Engineer: The target is a class I SAM-dependent methyltransferase from Enterobacterales: MRLFTNNGVGMRDIEQTPEIFWESHYDAMSPISNGIPGKIVVRFSEGLIPGKALELGCGRGDDAVWLAQQGWQVTAVDLSYRAIEYAAANASRSGVNINFERHDLTQTFPSGEFDLIVASFLESPLEFDRAPLFRAAFGHLAPGGLLLITSHGKVPNWSKHVRPFLPASEVLASLGPLPQGWEVQFCDEVSRVMTGPEGQQDEVSDAVVALKRA

The starting design is a 74-residue minibinder: NKEVEEIFEKLKKLFEKNVEDGSINTDSPLVGEIIEEYAEALKKKLKEKGVTDEEVLKKKAEKLREELKDLLSN

Predicted structure:
Amino acid sequence: MRLFTNNGVGMRDIEQTPEIFWESHYDAMSPISNGIPGKIVVRFSEGLIPGKALELGCGRGDDAVWLAQQGWQVTAVDLSYRAIEYAAANASRSGVNINFERHDLTQTFPSGEFDLIVASFLESPLEFDRAPLFRAAFGHLAPGGLLLITSHGKVPNWSKHVRPFLPASEVLASLGPLPQGWEVQFCDEVSRVMTGPEGQQDEVSDAVVALKRA
Amino acid sequence: NKEVEEIFEKLKKLFEKNVEDGSINTDSPLVGEIIEEYAEALKKKLKEKGVTDEEVLKKKAEKLREELKDLLSN
């Protein structure tokens, strides 16, 4: 049964499990997505030779579908059955084959070894410590592989929804010491200018951490 | 009214440009909050043009929300 929300943002003022929260979130969204991949995923993957890719928190599947279109053998996971249902339909409509798995990444992690692991905006308004799951990902990254973590950064100053964020350096620090032979390929904010409804312009950013396994 | 429709379409086109150039990341959990900023701006702009009927303002804001959500869906 679907609960009513006043603005469609979700039920953050009501006590919820992560499962109920995210199912309601995706239930309120259109099942069809425009298929546009995130710019960070494109930037950091387009120079790689496609192999096996894992997306952690695939949502409606835009990044996963794009990676599959580029030749990656994609496994895509999400906590929400509804997200996976939408993503599978979007993959089918795009003519690509993706292995979808349902995981609560605080409890389980997909098996296998991957040449690319992507977590784009794997974040929650609910309590969610993601450092252990990213450390688990260390054991699933193949030699020569890339782990790409994208988090929201600075919101524009014209938005009344100002929220604190962790800079990329703090995201990296939260992972603890890197395993032997790993290197930080990128750890910084990637900025863009967003225009508000009154024509206001301000920078927004994504906090990006890219780790390479030798 | 023509002026109301011009304001509505201007906001919609501005949001669409942000989506197309990647300024609004459609994967971000904050996209709903940005849509609300646009909906509130519409109501403010209509009030400045003399639209004072709260039910008309509410209906136009909801229509904008739906059309902006549609832009995220193709």

Where does it sit?

Analyst: Binder helices 1 and 2 meet the target's R192–E198 stretch, and helix 2 also follows target W158–R163. The loop between the helices reaches target F121, while the binder's tail lies near target S30–N34. All structures and binding effects discussed here are computed, and none is measured.

Engineer: What does N74S do at the C-terminus?

Analyst: It is predicted to be tolerated, with no real change, so the start remains the working design. Asparagine only grazes target S33 and N34, and serine only grazes N34, suggesting that little rests on this side chain.

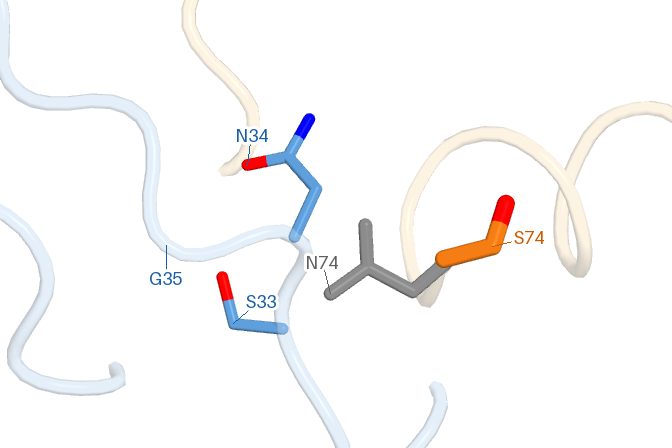
Binder substitution N74S near target S33, N34 and G35, with the old side chain gray, the new one orange and target residues blue. Only one of the repeated predictions is pictured each time, with dashes for its possible hydrogen bonds; the text counts only contacts that most of the models share.

Engineer: And E37D, in helix 2?

Analyst: That is expected to help, and the mutant becomes the working design. Glutamate hydrogen-bonds to target S159 and the K160 backbone. Aspartate keeps those bonds, adds one to H161 and rests against W158. The shorter side chain seems to place the same charge where this target loop can engage it better.

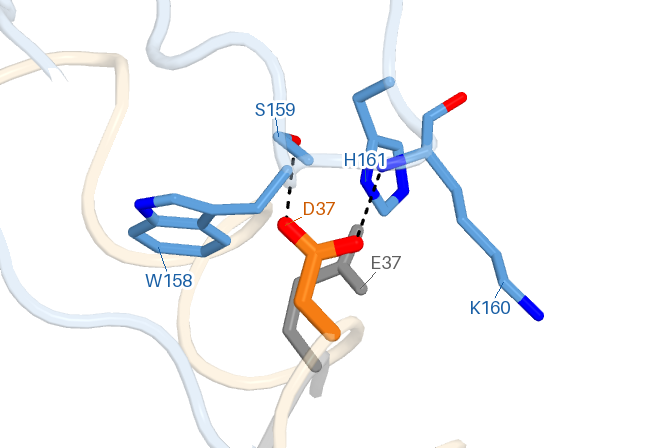
E37D beside target W158, S159, K160 and H161.

Engineer: What about P29F, at the start of helix 2?

Analyst: The predicted effect is neutral, and it is not kept. Proline only skims target F121, E123, H152 and R163, whereas phenylalanine lies against E123, S124 and P125. That closer contact brings no net gain.

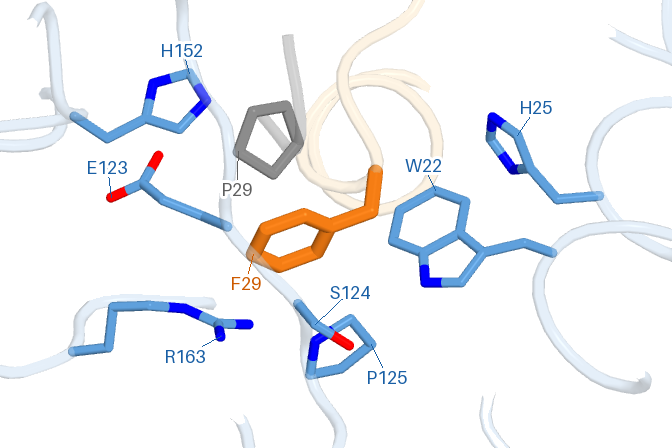
P29F among target W22, E123, S124, P125 and H152.

Engineer: How does N25Q fare in the loop between helices 1 and 2?

Analyst: It outperforms in silico and joins E37D in the working design. Asparagine rests on target F121. Glutamine stays there while also reaching R192 and hydrogen-bonding to the K39 backbone, so the extra methylene plausibly gives the amide useful reach.

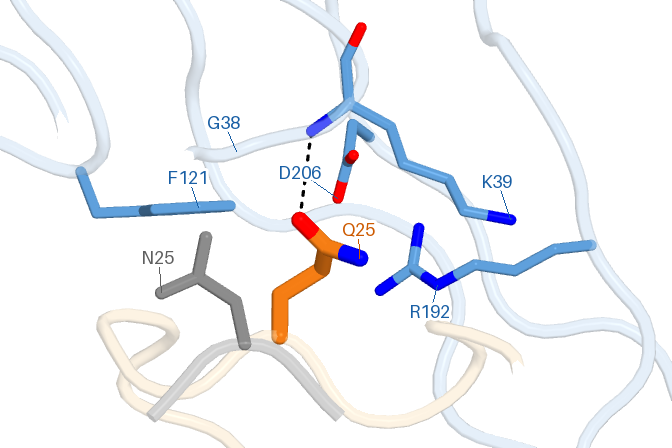
N25Q with target K39, F121, R192 and D206.

Engineer: What happens with E36K in helix 2?

Analyst: It is predicted to be severely damaging and is dropped. Both side chains merely brush target H161, so direct contacts explain little. Reversing the charge near target K160 and R163 may be unfavorable. Elsewhere, binder S28 and P29 lose touch with target F121.

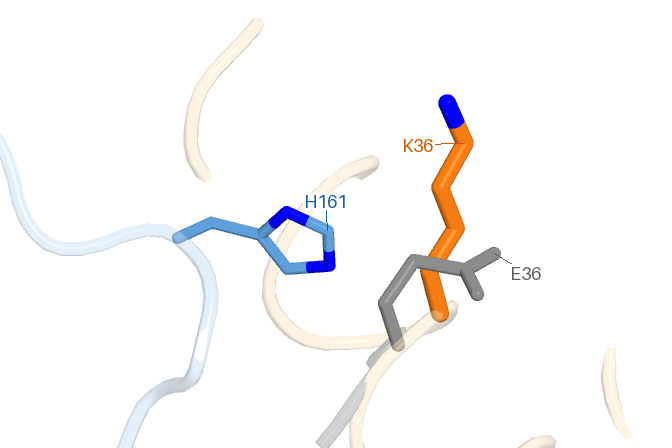
E36K next to target H161.

Engineer: And T26K, in the connecting loop?

Analyst: The calculation disfavors it, so threonine stays. Threonine has only faint contact with target N34 and R60, while lysine hydrogen-bonds to S33 and N34 and forms a salt bridge with D62. However, binder S28 leaves target F121 and binder L30 leaves target H152. The new polar contacts may come at the cost of neighboring packing.

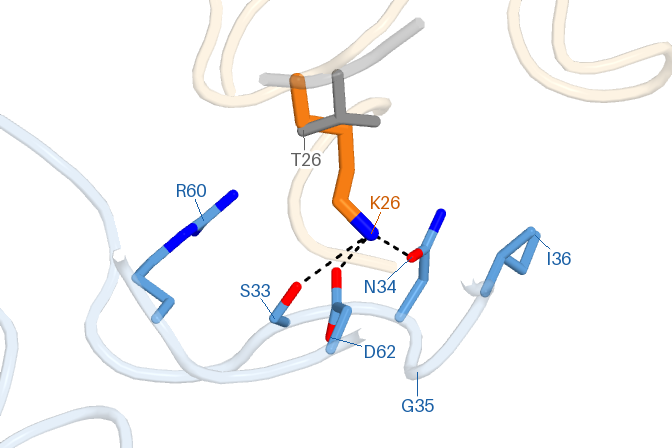
T26K near target S33, N34, R60 and D62.

Engineer: What about P29F+K69L, which also changes helix 3?

Analyst: The pair underperforms in silico and is set aside. In the working design, P29 now sits against target F121 and H152, with a backbone hydrogen bond to R163. Phenylalanine trades these for packing with W22, E123–P125 and R163. Binder K69 has no lasting contact, and leucine only grazes target A28. This mutant alone cannot apportion the loss.

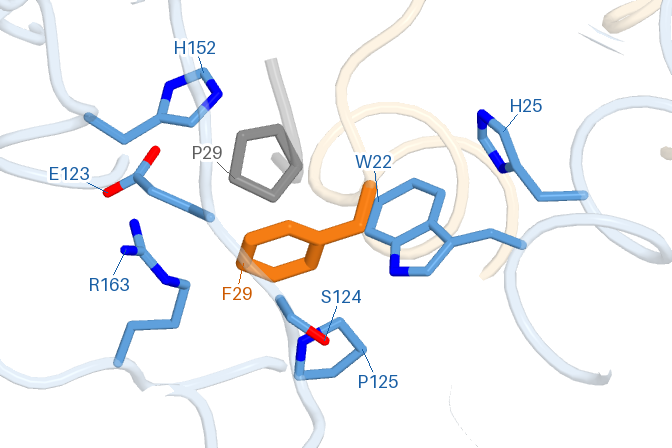
P29F in the double mutant, with target W22, E123, P125, H152 and R163.

Engineer: And P29Y+Y38D, both in helix 2?

Analyst: The predicted effect is strongly negative, and neither is kept. The binder shifts, with Y29 against target W22 and E123–P125. Binder Y38 normally hydrogen-bonds to the target T195 backbone and covers G196 and P197, but aspartate retains only the P197 contact. Putting a charge on that largely nonpolar patch could be costly, though the two substitutions are not separated.

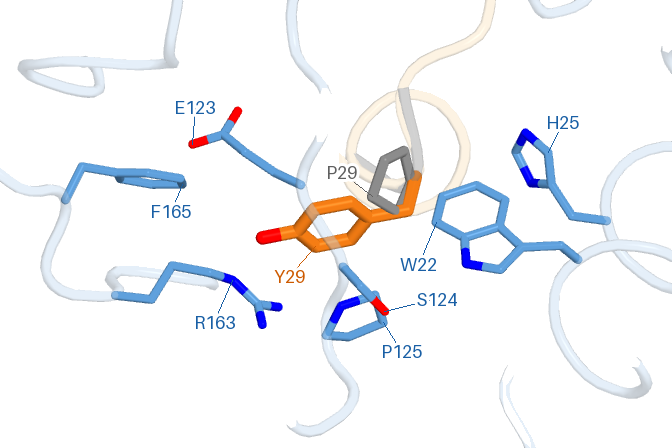
P29Y near target W22, E123, S124 and P125, with the old binder overlaid on the new pose.

Engineer: What does L14H+S23N do, in helix 1 and the loop after it?

Analyst: It is predicted to be tolerated without gain, leaving the working design unchanged. Leucine touches target P197, while histidine also reaches T195, E198 and G199 and hydrogen-bonds to the P197 and G199 backbones. Binder N23 keeps serine's backbone bond to target R192 and adds bonds to K39 and the V193 backbone, but gives up packing with R192 and M194.

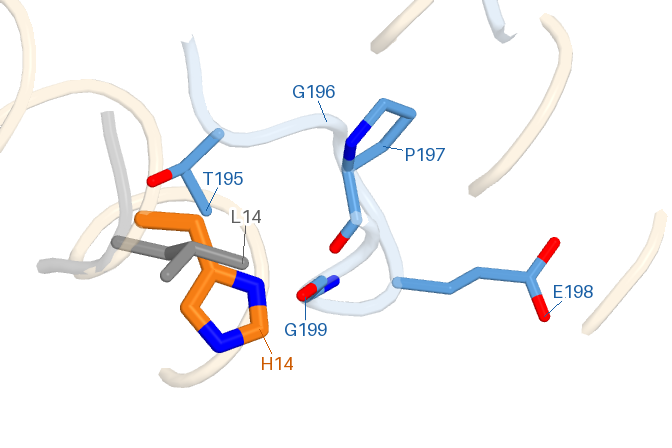
L14H beside target T195, P197, E198 and G199.

Engineer: And S23N alone?

Analyst: It is expected to hurt, so serine stays. Asparagine again bonds to target R192 and V193 without serine's close fit against R192 and M194. A small side chain seems to suit this strand, and L14H may be compensating in the double mutant.

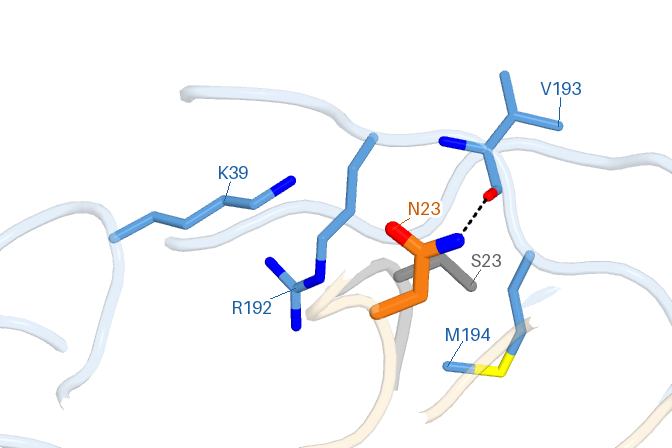
S23N with target K39, R192, V193 and M194.

Engineer: How about N18Y in helix 1?

Analyst: It is strongly disfavored by the calculation and is discarded. Asparagine rests on target T195 and hydrogen-bonds to its backbone. Tyrosine adds another bond to T195 and contact with M194, but the binder moves, pulling its L14 off target P197 and its S23 off target M194. The ring is probably too bulky for the original fit.

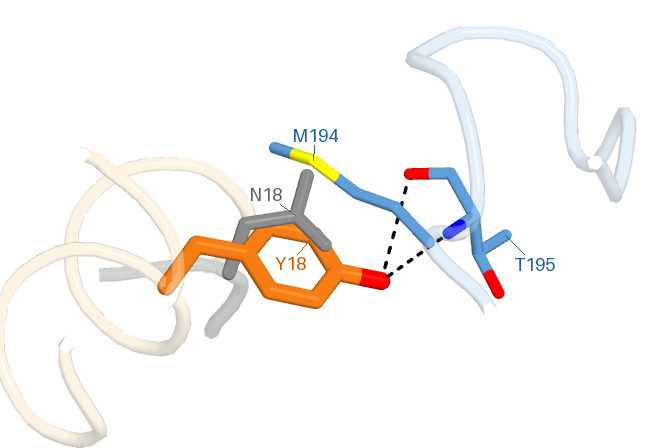
N18Y against target M194 and T195.

Engineer: What does P29F do alone, now that N25Q is present?

Analyst: Here it underperforms in silico and is not adopted. The ring reaches target W22 and E123–P125, but proline's packing with F121 and H152 and its backbone bond to R163 disappear. Proline is better seated in this background, which may explain why replacing it now has a cost.

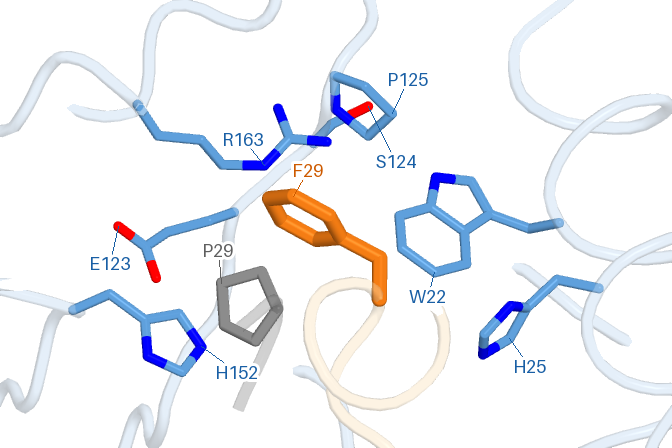
P29F as a single substitution, near target W22, E123, P125, H152 and R163.

Engineer: And P29V+A41L, both in helix 2?

Analyst: Together they are predicted to be very damaging, so both are dropped. Valine exchanges proline's contacts for target F21, W22 and P125. Binder A41 sits against target P197, and leucine extends to E198 as well. The binder shifts, perhaps because leucine crowds that turn, but either substitution could be responsible.

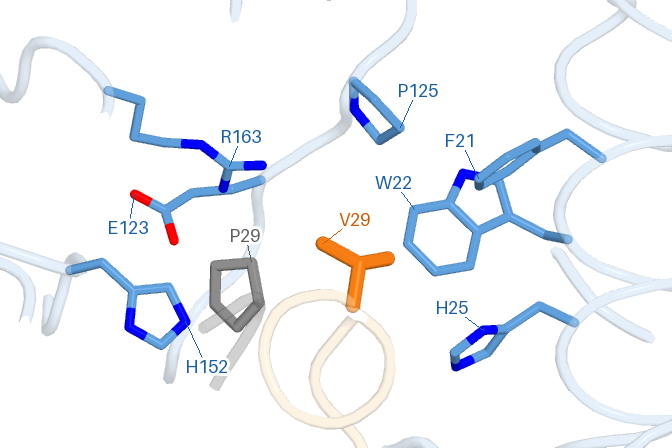
P29V with target F21, W22, P125 and H152.

Engineer: What about L11Q+E36Y, across helices 1 and 2?

Analyst: This mutant underperforms badly in silico and is not kept. Glutamine touches target P197 as leucine does, and tyrosine lies more firmly on target H161 than glutamate. Those contacts do not explain the drop. As with E36K, a negative charge is lost, which is suggestive, although L11Q may contribute.

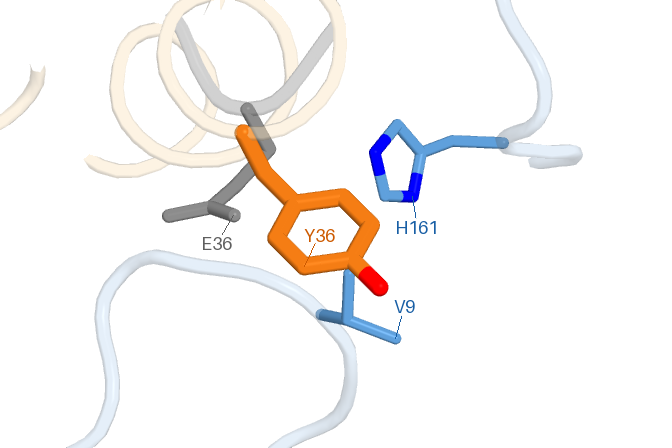
E36Y with target V9 and H161.

Engineer: And L11A by itself?

Analyst: The calculation is essentially indifferent, and leucine stays. Alanine loses the contact with target P197, while binder Y38 gains a hydrogen bond to the target G196 backbone. Leucine's packing here appears dispensable.

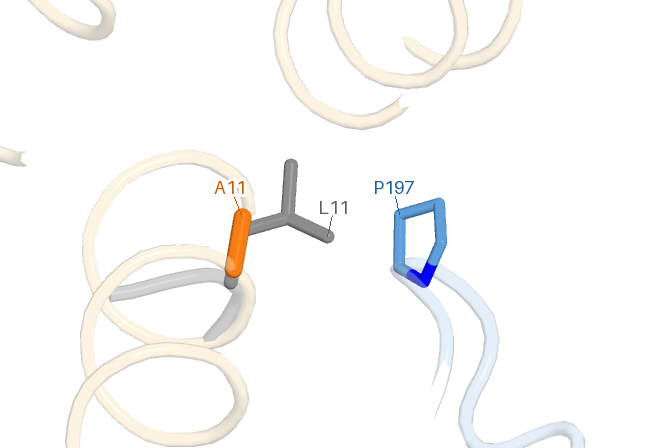
L11A near target P197.

Engineer: What does D21P do at the end of helix 1?

Analyst: It is expected to hurt greatly and is rejected. The backbone hydrogen bond to target K39 gives way to proline contact with target I36. The binder shifts, and its S23 loses packing with target R192 and M194. Proline restricts the backbone and lacks an amide hydrogen, so it may distort the entry into the loop.

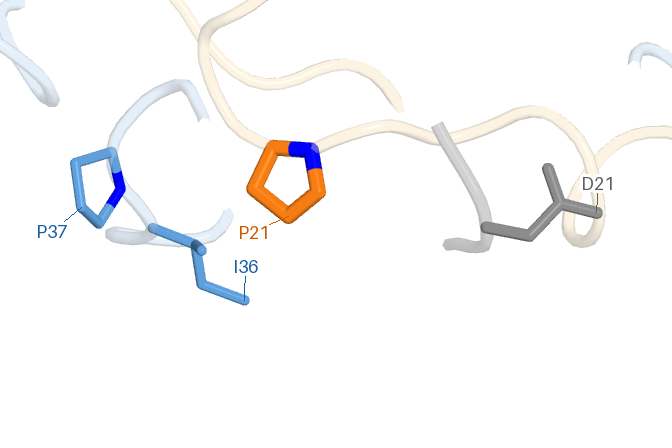
D21P near target I36 and P37, with the old binder overlaid on the new pose.

Engineer: And P29F+L30I, side by side in helix 2?

Analyst: The predicted effect is positive, and this becomes the working design. The binder shifts, and F29 leaves proline's contacts for target F21, W22, E123–P125 and F165. Binder L30 touches target H152 and R163, whereas isoleucine keeps H152 and reaches V162 and F165. Since P29F alone is disfavored in this background, the beta-branched neighbor may help the ring settle among the aromatics. L30I is not assessed alone.

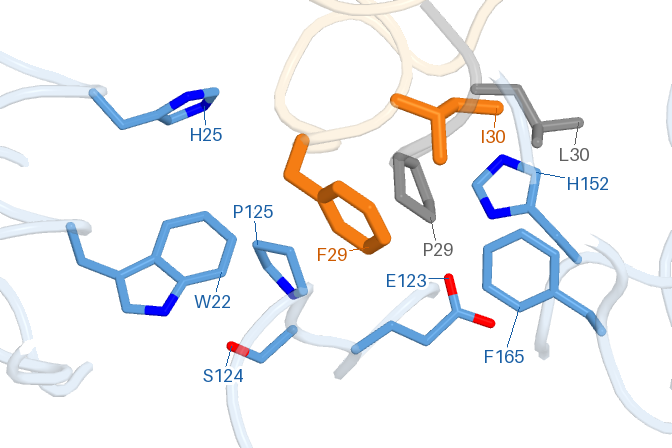
P29F+L30I among target W22, E123, P125, H152 and F165.

Engineer: Which design comes out best overall?

Analyst: The one carrying N25Q+P29F+L30I+E37D. It far outperforms the start in silico, and its interface is predicted with confidence: NKEVEEIFEKLKKLFEKNVEDGSIQTDSFIVGEIIEDYAEALKKKLKEKGVTDEEVLKKKAEKLREELKDLLSN

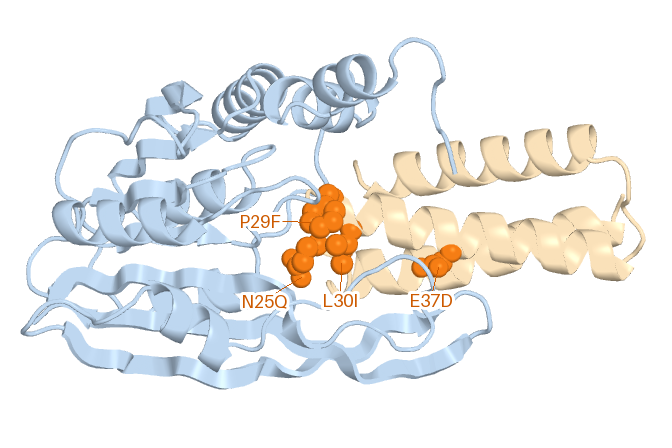
The whole final complex, with the target pale blue, the binder pale orange and side chains that differ from the start as orange spheres.

Engineer: So what does this target want from a binder?

Analyst: The predictions favor an aromatic F29 paired with a branched I30, covering the hydrophobic surface around target F21, W22, P125, H152 and F165. They favor a short acid at binder position 37 for target S159–H161, and glutamine at 25, which ends up against target F121 and H152.

Along target R192–E198, the modelled interface rests on binder N18, S23 and Y38 for hydrogen bonds to the backbone, with L14 and A41 against target P197 and K45 pairing with target E198. Binder D27 forms a salt bridge with target R60. Binder positions 11 and 74 appear more permissive.

The calculations argue against lysine at binder position 26 or 36, proline at 21, tyrosine at 18, and a lone change to asparagine at 23 or phenylalanine at 29. Keeping Y38 and A41 also looks prudent, though that evidence comes from double mutants. Extra contacts at one position often bring no predicted gain when neighboring packing is lost.